Designing a minibinder against a FimD/PapC C-terminal domain

A phenylalanine on a loop stood out in this binding site, which was otherwise built from beta strands. The target was a FimD/PapC C-terminal domain-containing protein from Enterobacterales, and the binder was a helical miniprotein of 63 residues. All structures and binding effects described here came from prediction, not measurement.

Target sequence: MANYQVRSGSQLLLTLIHHGKPVPFGAIATLEENAAQVGSGIVGDNGRVYLSGMPPAGHVKIKWGNGANQQCTIRYQAPSDTPGQLVQADAVCL

Starting binder: HNPDAGKTPFEIVLSFFQADYRRAVRLKKLGTKKGIRIYKAMARMFRLNFPKEFEEFDKKMNQ

A model of the two together, with the target as the first chain:
């Protein structure tokens, strides 16, 4: 008995910029507010990542190595009027 | 209607990540730990969000 559940929350297609450059291909995005989640997305070319099931606000850790300069965090806050829509935006990852 | 105007969320996401997924499949086939990790993360992203569409897409990409 297997059912695919509709994921609730926002869908994001983000372009991630860290220190003025795209986050590298292969970086792993993890929603920090979901402690059970290990790697909720992966960064493709040009800093692009797809995330779904996002809460109205939260933090996403982006990591591509163990050094302090190989990770960063974005703060996400959903638009208040249309939950569940695909949001496309740039995000500065600090 | 115009395909550009009527794209599903899967089609939009695929338009951004198809080449990246092909690259991830190649990295997995090389057998490196990093390559396998990248492939698994990208396949997981598609499988969680688009399970039916991904099943067909994954078959095509692994030919």
């Amino acid at each position: 008995m297997a059912n695919y559940q509709v994921r609730s929350g926002s869908q994001l297609l983000l372009t991630l910029i860290h220190h003025g450059k795209p986050v590298p291909f292969g970086a792993i995005a993890t929603l920090e507010e979901n402690a059970a989640q290990v790697g909720s997305g992966i960064v493709g070319d040009n800093g692009r990542v797809y995330l779904s099931g996002m809460p109205p606000a939260g933090h996403v850790k982006i990591k591509w190595g163990n050094g302090a300069n190989q990770q960063c965090t974005i703060r996400y806050q959903a638009p208040s009027d249309t939950p569940g829509q695909l949001v496309q935006a740039d995000a500065v990852c600090l | 209607h115009n395909p550009d105007a009527g794209k599903t969320p899967f089609e939009i996401v695929l338009s951004f990540f198809q080449a990246d997924y092909r690259r991830a499949v190649r990295l997995k086939k090389l057998g490196t730990k990093k390559g396998i990790r990248i492939y698994k993360a990208m396949a997981r992203m598609f499988r969680l969000n688009f399970p039916k569409e991904f099943e067909e897409f994954d078959k095509k990409m692994n030919q």

That loop residue, target Phe25, lay near target Gly26 and Ile42, and the binder covered this patch with Leu27 from helix 1 and Ile38 and Met42 from helix 2. Binder Asp20 and Arg23 faced target Asp45, while binder Phe16 and Phe17 rested on the strands around target Leu13, Arg48 and Tyr50. Each mutant was made from, and compared with, the best design so far, called the template.

Computationally, the binder carrying F16I and F50E bound comparably to the template, which was kept. Binder Ile16 still met target Leu13 but no longer reached Arg48, and Glu50, in a binder loop, gave up the phenylalanine's contact with target Tyr50. Neither ring seemed essential here.

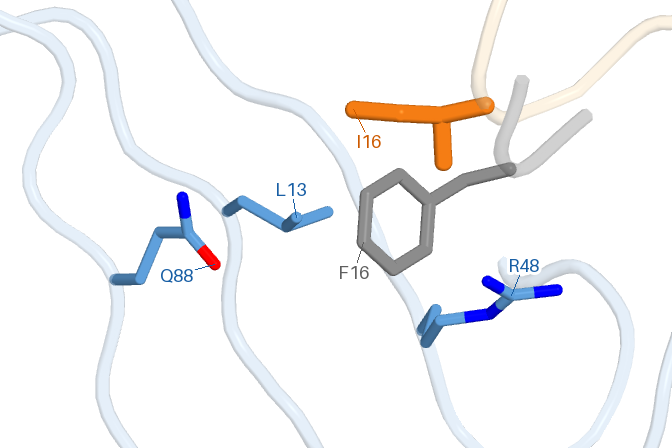
F16I near target Leu13, Arg48 and Gln88, with the old side chain gray, the new one orange and target residues blue. These views use one predicted model apiece and draw its polar contacts as dashes; the text counts only contacts that most of the models share.

F16G with D20E greatly weakened predicted binding. The mutant could not be placed reliably on the target, so its contacts were unknown. Glycine removed a ring and probably destabilized helix 1, while glutamate retained a negative charge at the position facing target Asp45.

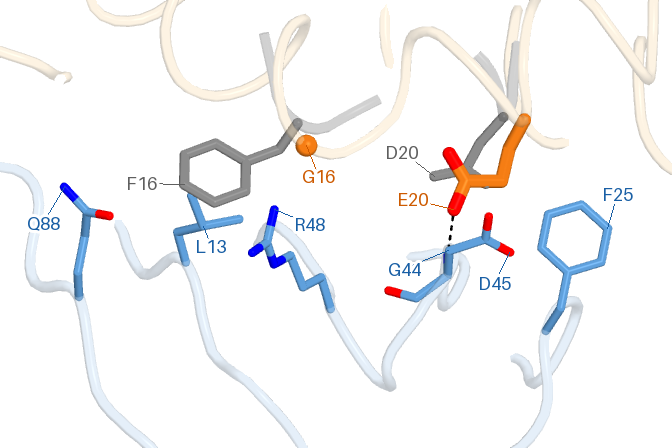
F16G and D20E with target Leu13, Phe25, Asp45 and Arg48.

The F16L, D20N mutant looked like a far better binder in the prediction and became the template. Binder Asn20 kept the aspartate's hydrogen bond to the backbone of target Asp45 and its packing against Phe25 and Gly44, but without putting two negative charges together. Binder Leu16 only grazed the strands. Relief of repulsion was the likely benefit, although the mutations were not tested separately.

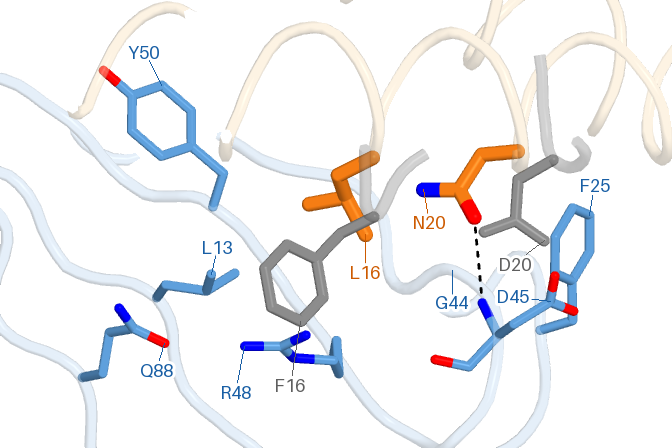
F16L and D20N with target Leu13, Phe25, Gly44 and Asp45.

Introduced into the new template, L27F, I38S and A41P produced a large loss in predicted binding. Binder Phe27 stayed against target Phe25 and binder Pro41 met target Ile42, but the small serine hardly reached target Phe25 and Gly26, where isoleucine had packed. Binder Asn20 also lost its contacts. Proline, which lacks a backbone amide hydrogen, may have disturbed helix 2 as well.

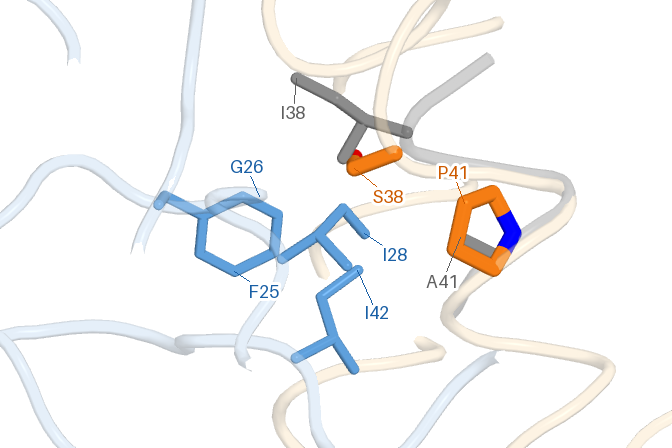
I38S and A41P with target Phe25, Gly26, Ile28 and Ile42.

Within the binder, K34E and I38A decreased the computed affinity. Binder Lys34 had only brushed target Trp64, and glutamate found no lasting partner. The likelier cost was at binder position 38, where alanine was too short to fill the space against target Phe25 and Gly26.

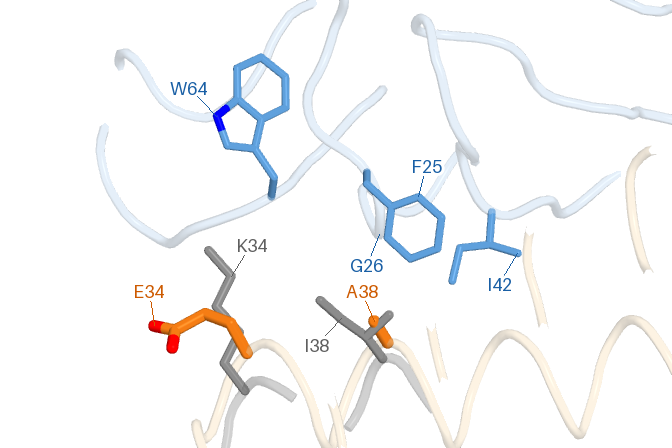
K34E and I38A with target Phe25, Gly26, Ile42 and Trp64.

The predicted affinity of the R23E, M45F, N49S mutant came out even with the template. Binder Glu23 lost the salt bridge to target Asp45 but still leaned on Phe25. On helix 2, Phe45 spread from target Ile42 onto Ser40 and Gly41, while binder Ser49 largely let go of target Tyr50. Either each change mattered little or gains offset losses.

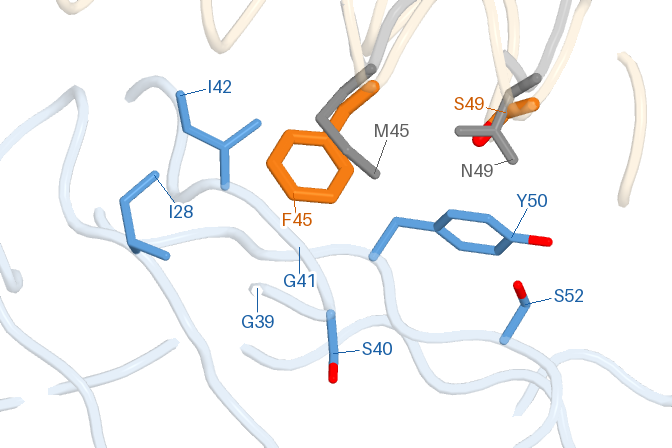
M45F and N49S with target Ser40, Gly41, Ile42 and Tyr50.

Computationally, the binder carrying I12N and N49I bound about as well as the template. Binder positions 12 and 13 both lost contact with target Leu86, and isoleucine took over from asparagine against target Tyr50. The Leu86 edge appeared to contribute little.

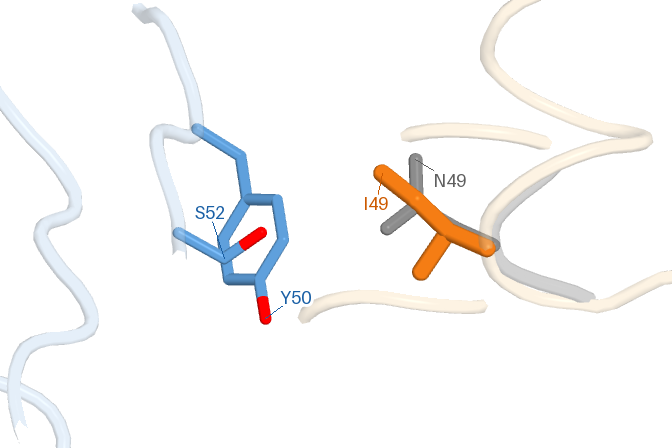
N49I with target Tyr50 and Ser52.

D4T with P9M left predicted binding essentially as it was. Thr4, in a binder loop, dropped a faint contact with target Gln88. Met9, in helix 1, kept the proline's contact with target Leu86 and added Gln11, to no evident profit.

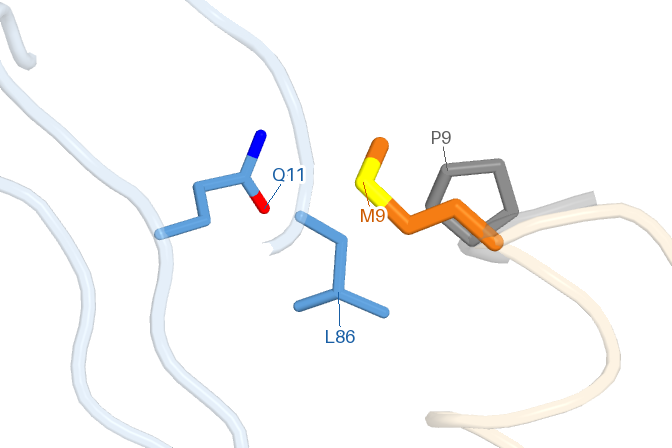
P9M with target Gln11 and Leu86.

The L27F, N49R mutant looked like a worse binder in the model. Binder Phe27 remained on target Phe25, and binder Arg49 traded packing against target Tyr50 for hydrogen bonds to Tyr50 and Gln11. Binder Lys34 gained a bond to the backbone of target Trp64, while binder Asn20 slipped off target Gly44. These contacts did not clearly explain the loss, though exposed hydrogen bonds often add little because water competes for them.

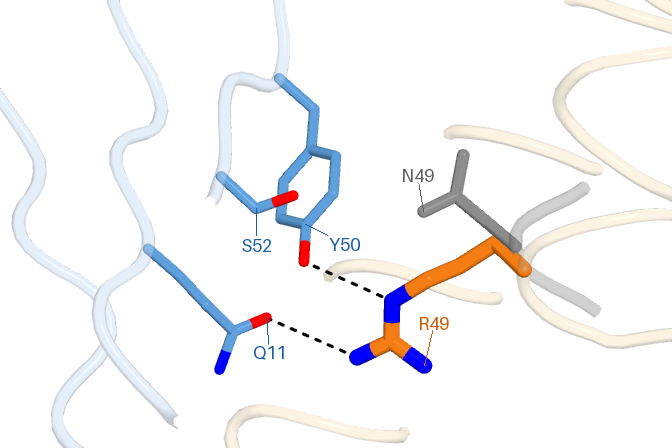
N49R with target Gln11, Tyr50 and Ser52.

Introduced into the template, F17L and M42L produced a large loss in computed binding. Binder Leu17 failed to hold target Tyr50 as the ring had. Binder Leu42 still touched target Phe25 and Ile42, but Ile42 now met binder Ala41 in place of Met45. The missing ring, or a shift of helix 2 around the branched leucine, could have been responsible.

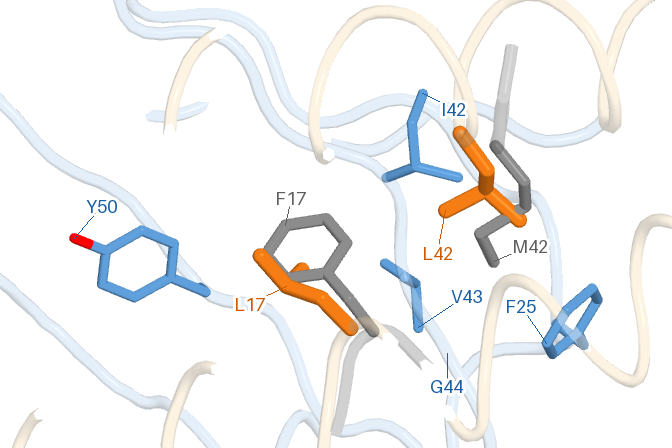
F17L and M42L with target Phe25, Ile42 and Tyr50.

Within the binder, A24F and A41V sharply decreased the predicted affinity. Binder Val41, like alanine, only skimmed target Ile42. Phe24, replacing a helix 1 alanine that had hardly touched the target, pressed onto target Phe25, Gly26 and Ile42, and binder Asn20 lost its packing and hydrogen bond. The ring probably wedged the helix away.

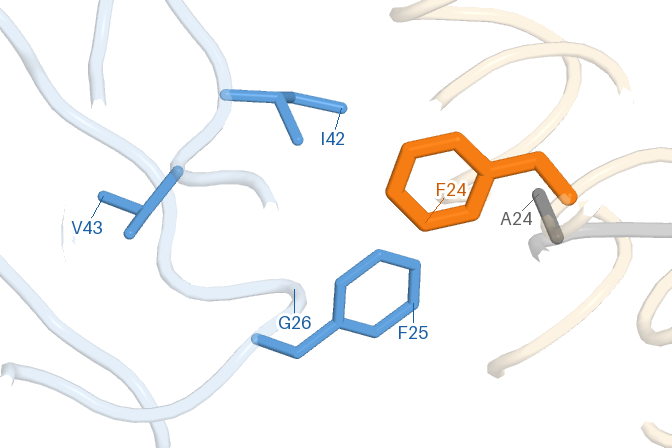
A24F with target Phe25, Gly26, Ile42 and Val43.

The computed affinity of the F17Y, M45Y mutant came out level with the template. Binder Tyr17 preserved the aromatic contact with target Tyr50, and binder Tyr45 covered target Ser40, Gly41 and Ile42, as phenylalanine had earlier. Both positions apparently had room for a hydroxylated ring.

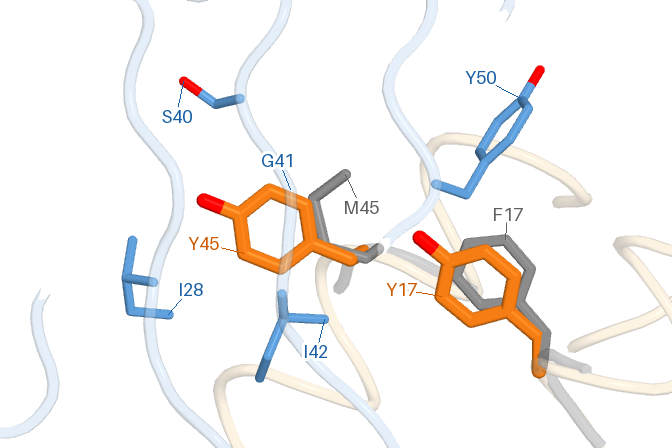
F17Y and M45Y with target Ser40, Gly41, Ile42 and Tyr50.

Computationally, the binder carrying L16Q and M42R bound far less well than the template, and no dependable complex emerged. Binder Met42 had lain against target Phe25 and Ile42, a nonpolar spot where burying a charge would be costly. Glutamine at binder position 16 may also have been a poor partner for target Leu13.

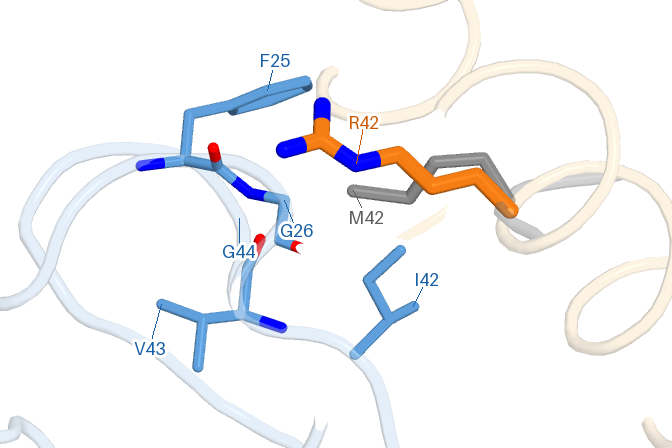
M42R, laid onto the template's pose, with target Phe25, Gly26 and Ile42.

Together, L16A, N20L and I38M greatly weakened modelled binding. Binder Leu20 touched target Phe25 and Ile42, but its side chain could not hydrogen-bond to the Asp45 backbone. Binder Met38 kept target Phe25 and lost Gly26, and binder Ala16 scarcely reached target Leu13. Any of the three could have contributed.

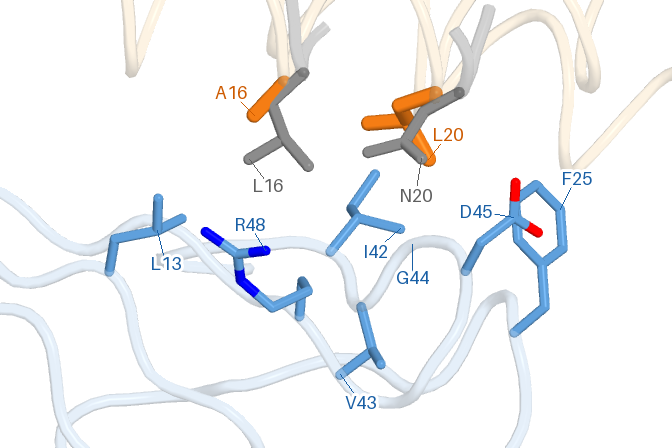
L16A and N20L with target Leu13, Phe25, Ile42 and Asp45.

The P9Y, I38F mutant looked like a far worse binder in the prediction. Binder Tyr9 lay along target Gln85 and Leu86. Binder Phe38 kept target Gly26 but lost Phe25, and binder Asn20 parted from target Gly44 and the Asp45 backbone. Since smaller, unbranched and now aromatic replacements had all accompanied losses, position 38 seemed to favor the shape of isoleucine.

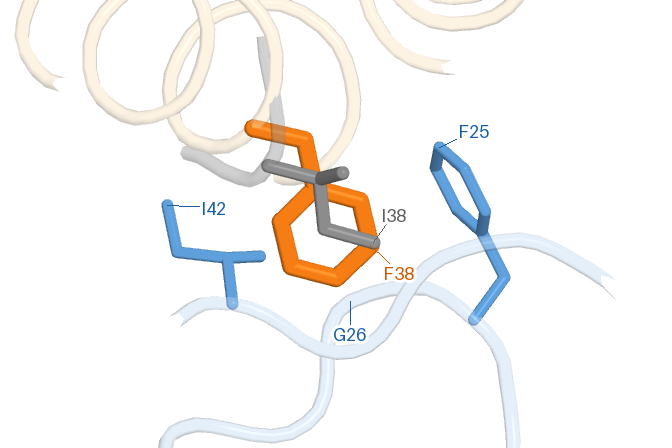
I38F with target Phe25, Gly26 and Ile42.

Introduced into the template, P9H and R23K produced no net change in predicted binding. Binder His9 added a hydrogen bond to the backbone of target Leu86, and binder Lys23 kept the salt bridge to target Asp45. Binder Asn20 again lost target Gly44 and its hydrogen bond, so that bond was either dispensable or compensated here.

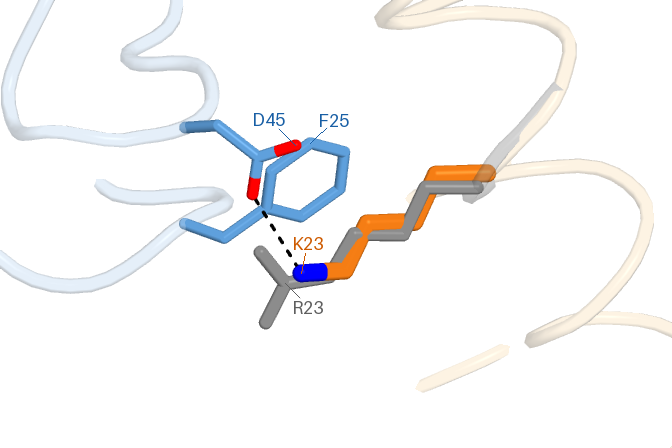
R23K with target Phe25 and Asp45.

Within the binder, L16F, R23I and N49H increased the predicted affinity, and this mutant became the template. The restored Phe16 covered target Leu13, Arg48, Val49 and Tyr50, a surface leucine had only grazed. Binder Ile23 gave up the salt bridge and packed against target Phe25 and Asp45, while binder His49 maintained the contact with target Tyr50. Fuller packing plausibly explained the gain, but no single mutation could be credited.

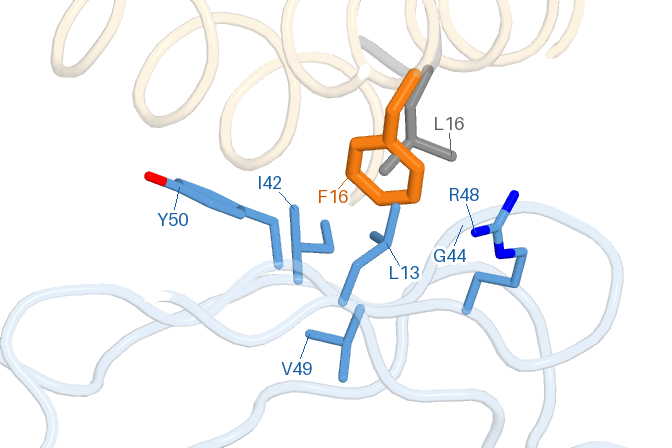
L16F with target Leu13, Arg48, Val49 and Tyr50.

The predicted affinity of the F16W, N20Y, A24M mutant came out far behind the new template, and the model settled on no reliable arrangement. All three mutations enlarged the face of helix 1 that had lain against the target's strands and Phe25, so crowding was a reasonable guess.

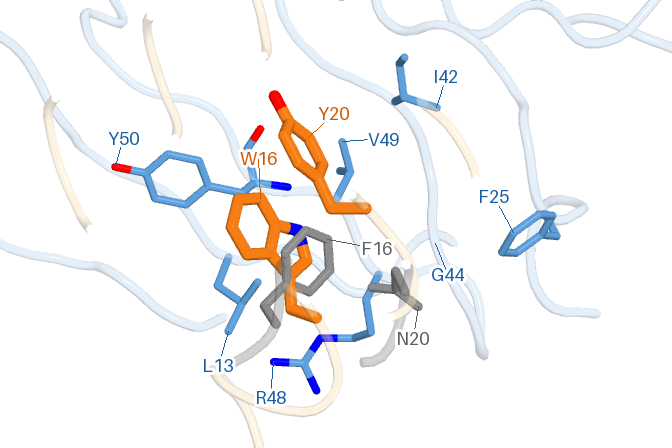
F16W and N20Y with target Leu13, Phe25, Gly44 and Tyr50.

The best design was therefore the L16F, R23I, N49H mutant. With Phe16 restored, it differed from the start only by D20N, R23I and N49H, and it was predicted to bind far better.

Final binder: HNPDAGKTPFEIVLSFFQANYRIAVRLKKLGTKKGIRIYKAMARMFRLHFPKEFEEFDKKMNQ

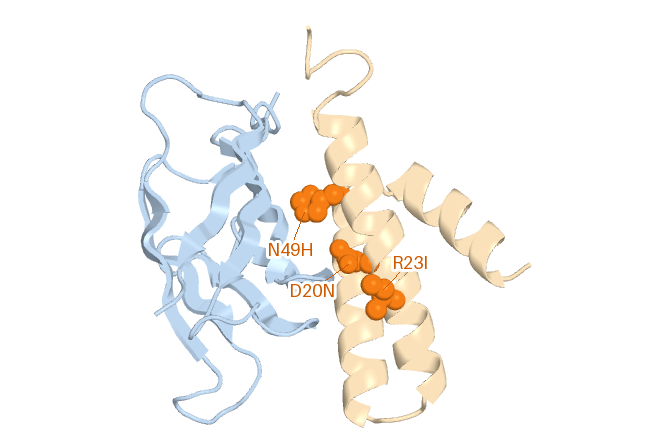
The final complex, with the target pale blue, the binder pale orange and side chains that differ from the start as orange spheres.

The predictions, all drawn from combined mutations, favored a binder that fitted Ile38 and Met42 closely onto the target's Phe25, Gly26 and Ile42 patch and placed a small, neutral hydrogen-bonding residue, Asn20, beside target Asp45. Over the target's strands they favored phenylalanine at binder position 16, with aliphatic residues tolerated, and an aromatic ring at 17 against target Tyr50. Binder positions 9, 12, 23, 45 and 49 were more permissive, and the salt bridge from 23 was unnecessary. The binder features to avoid, judging from the predicted losses, were an acid or a large side chain at 20, bulk at 24, phenylalanine at 27, replacements for Ile38, a charge at 42, and glycine or proline in the middle of the contacting helices.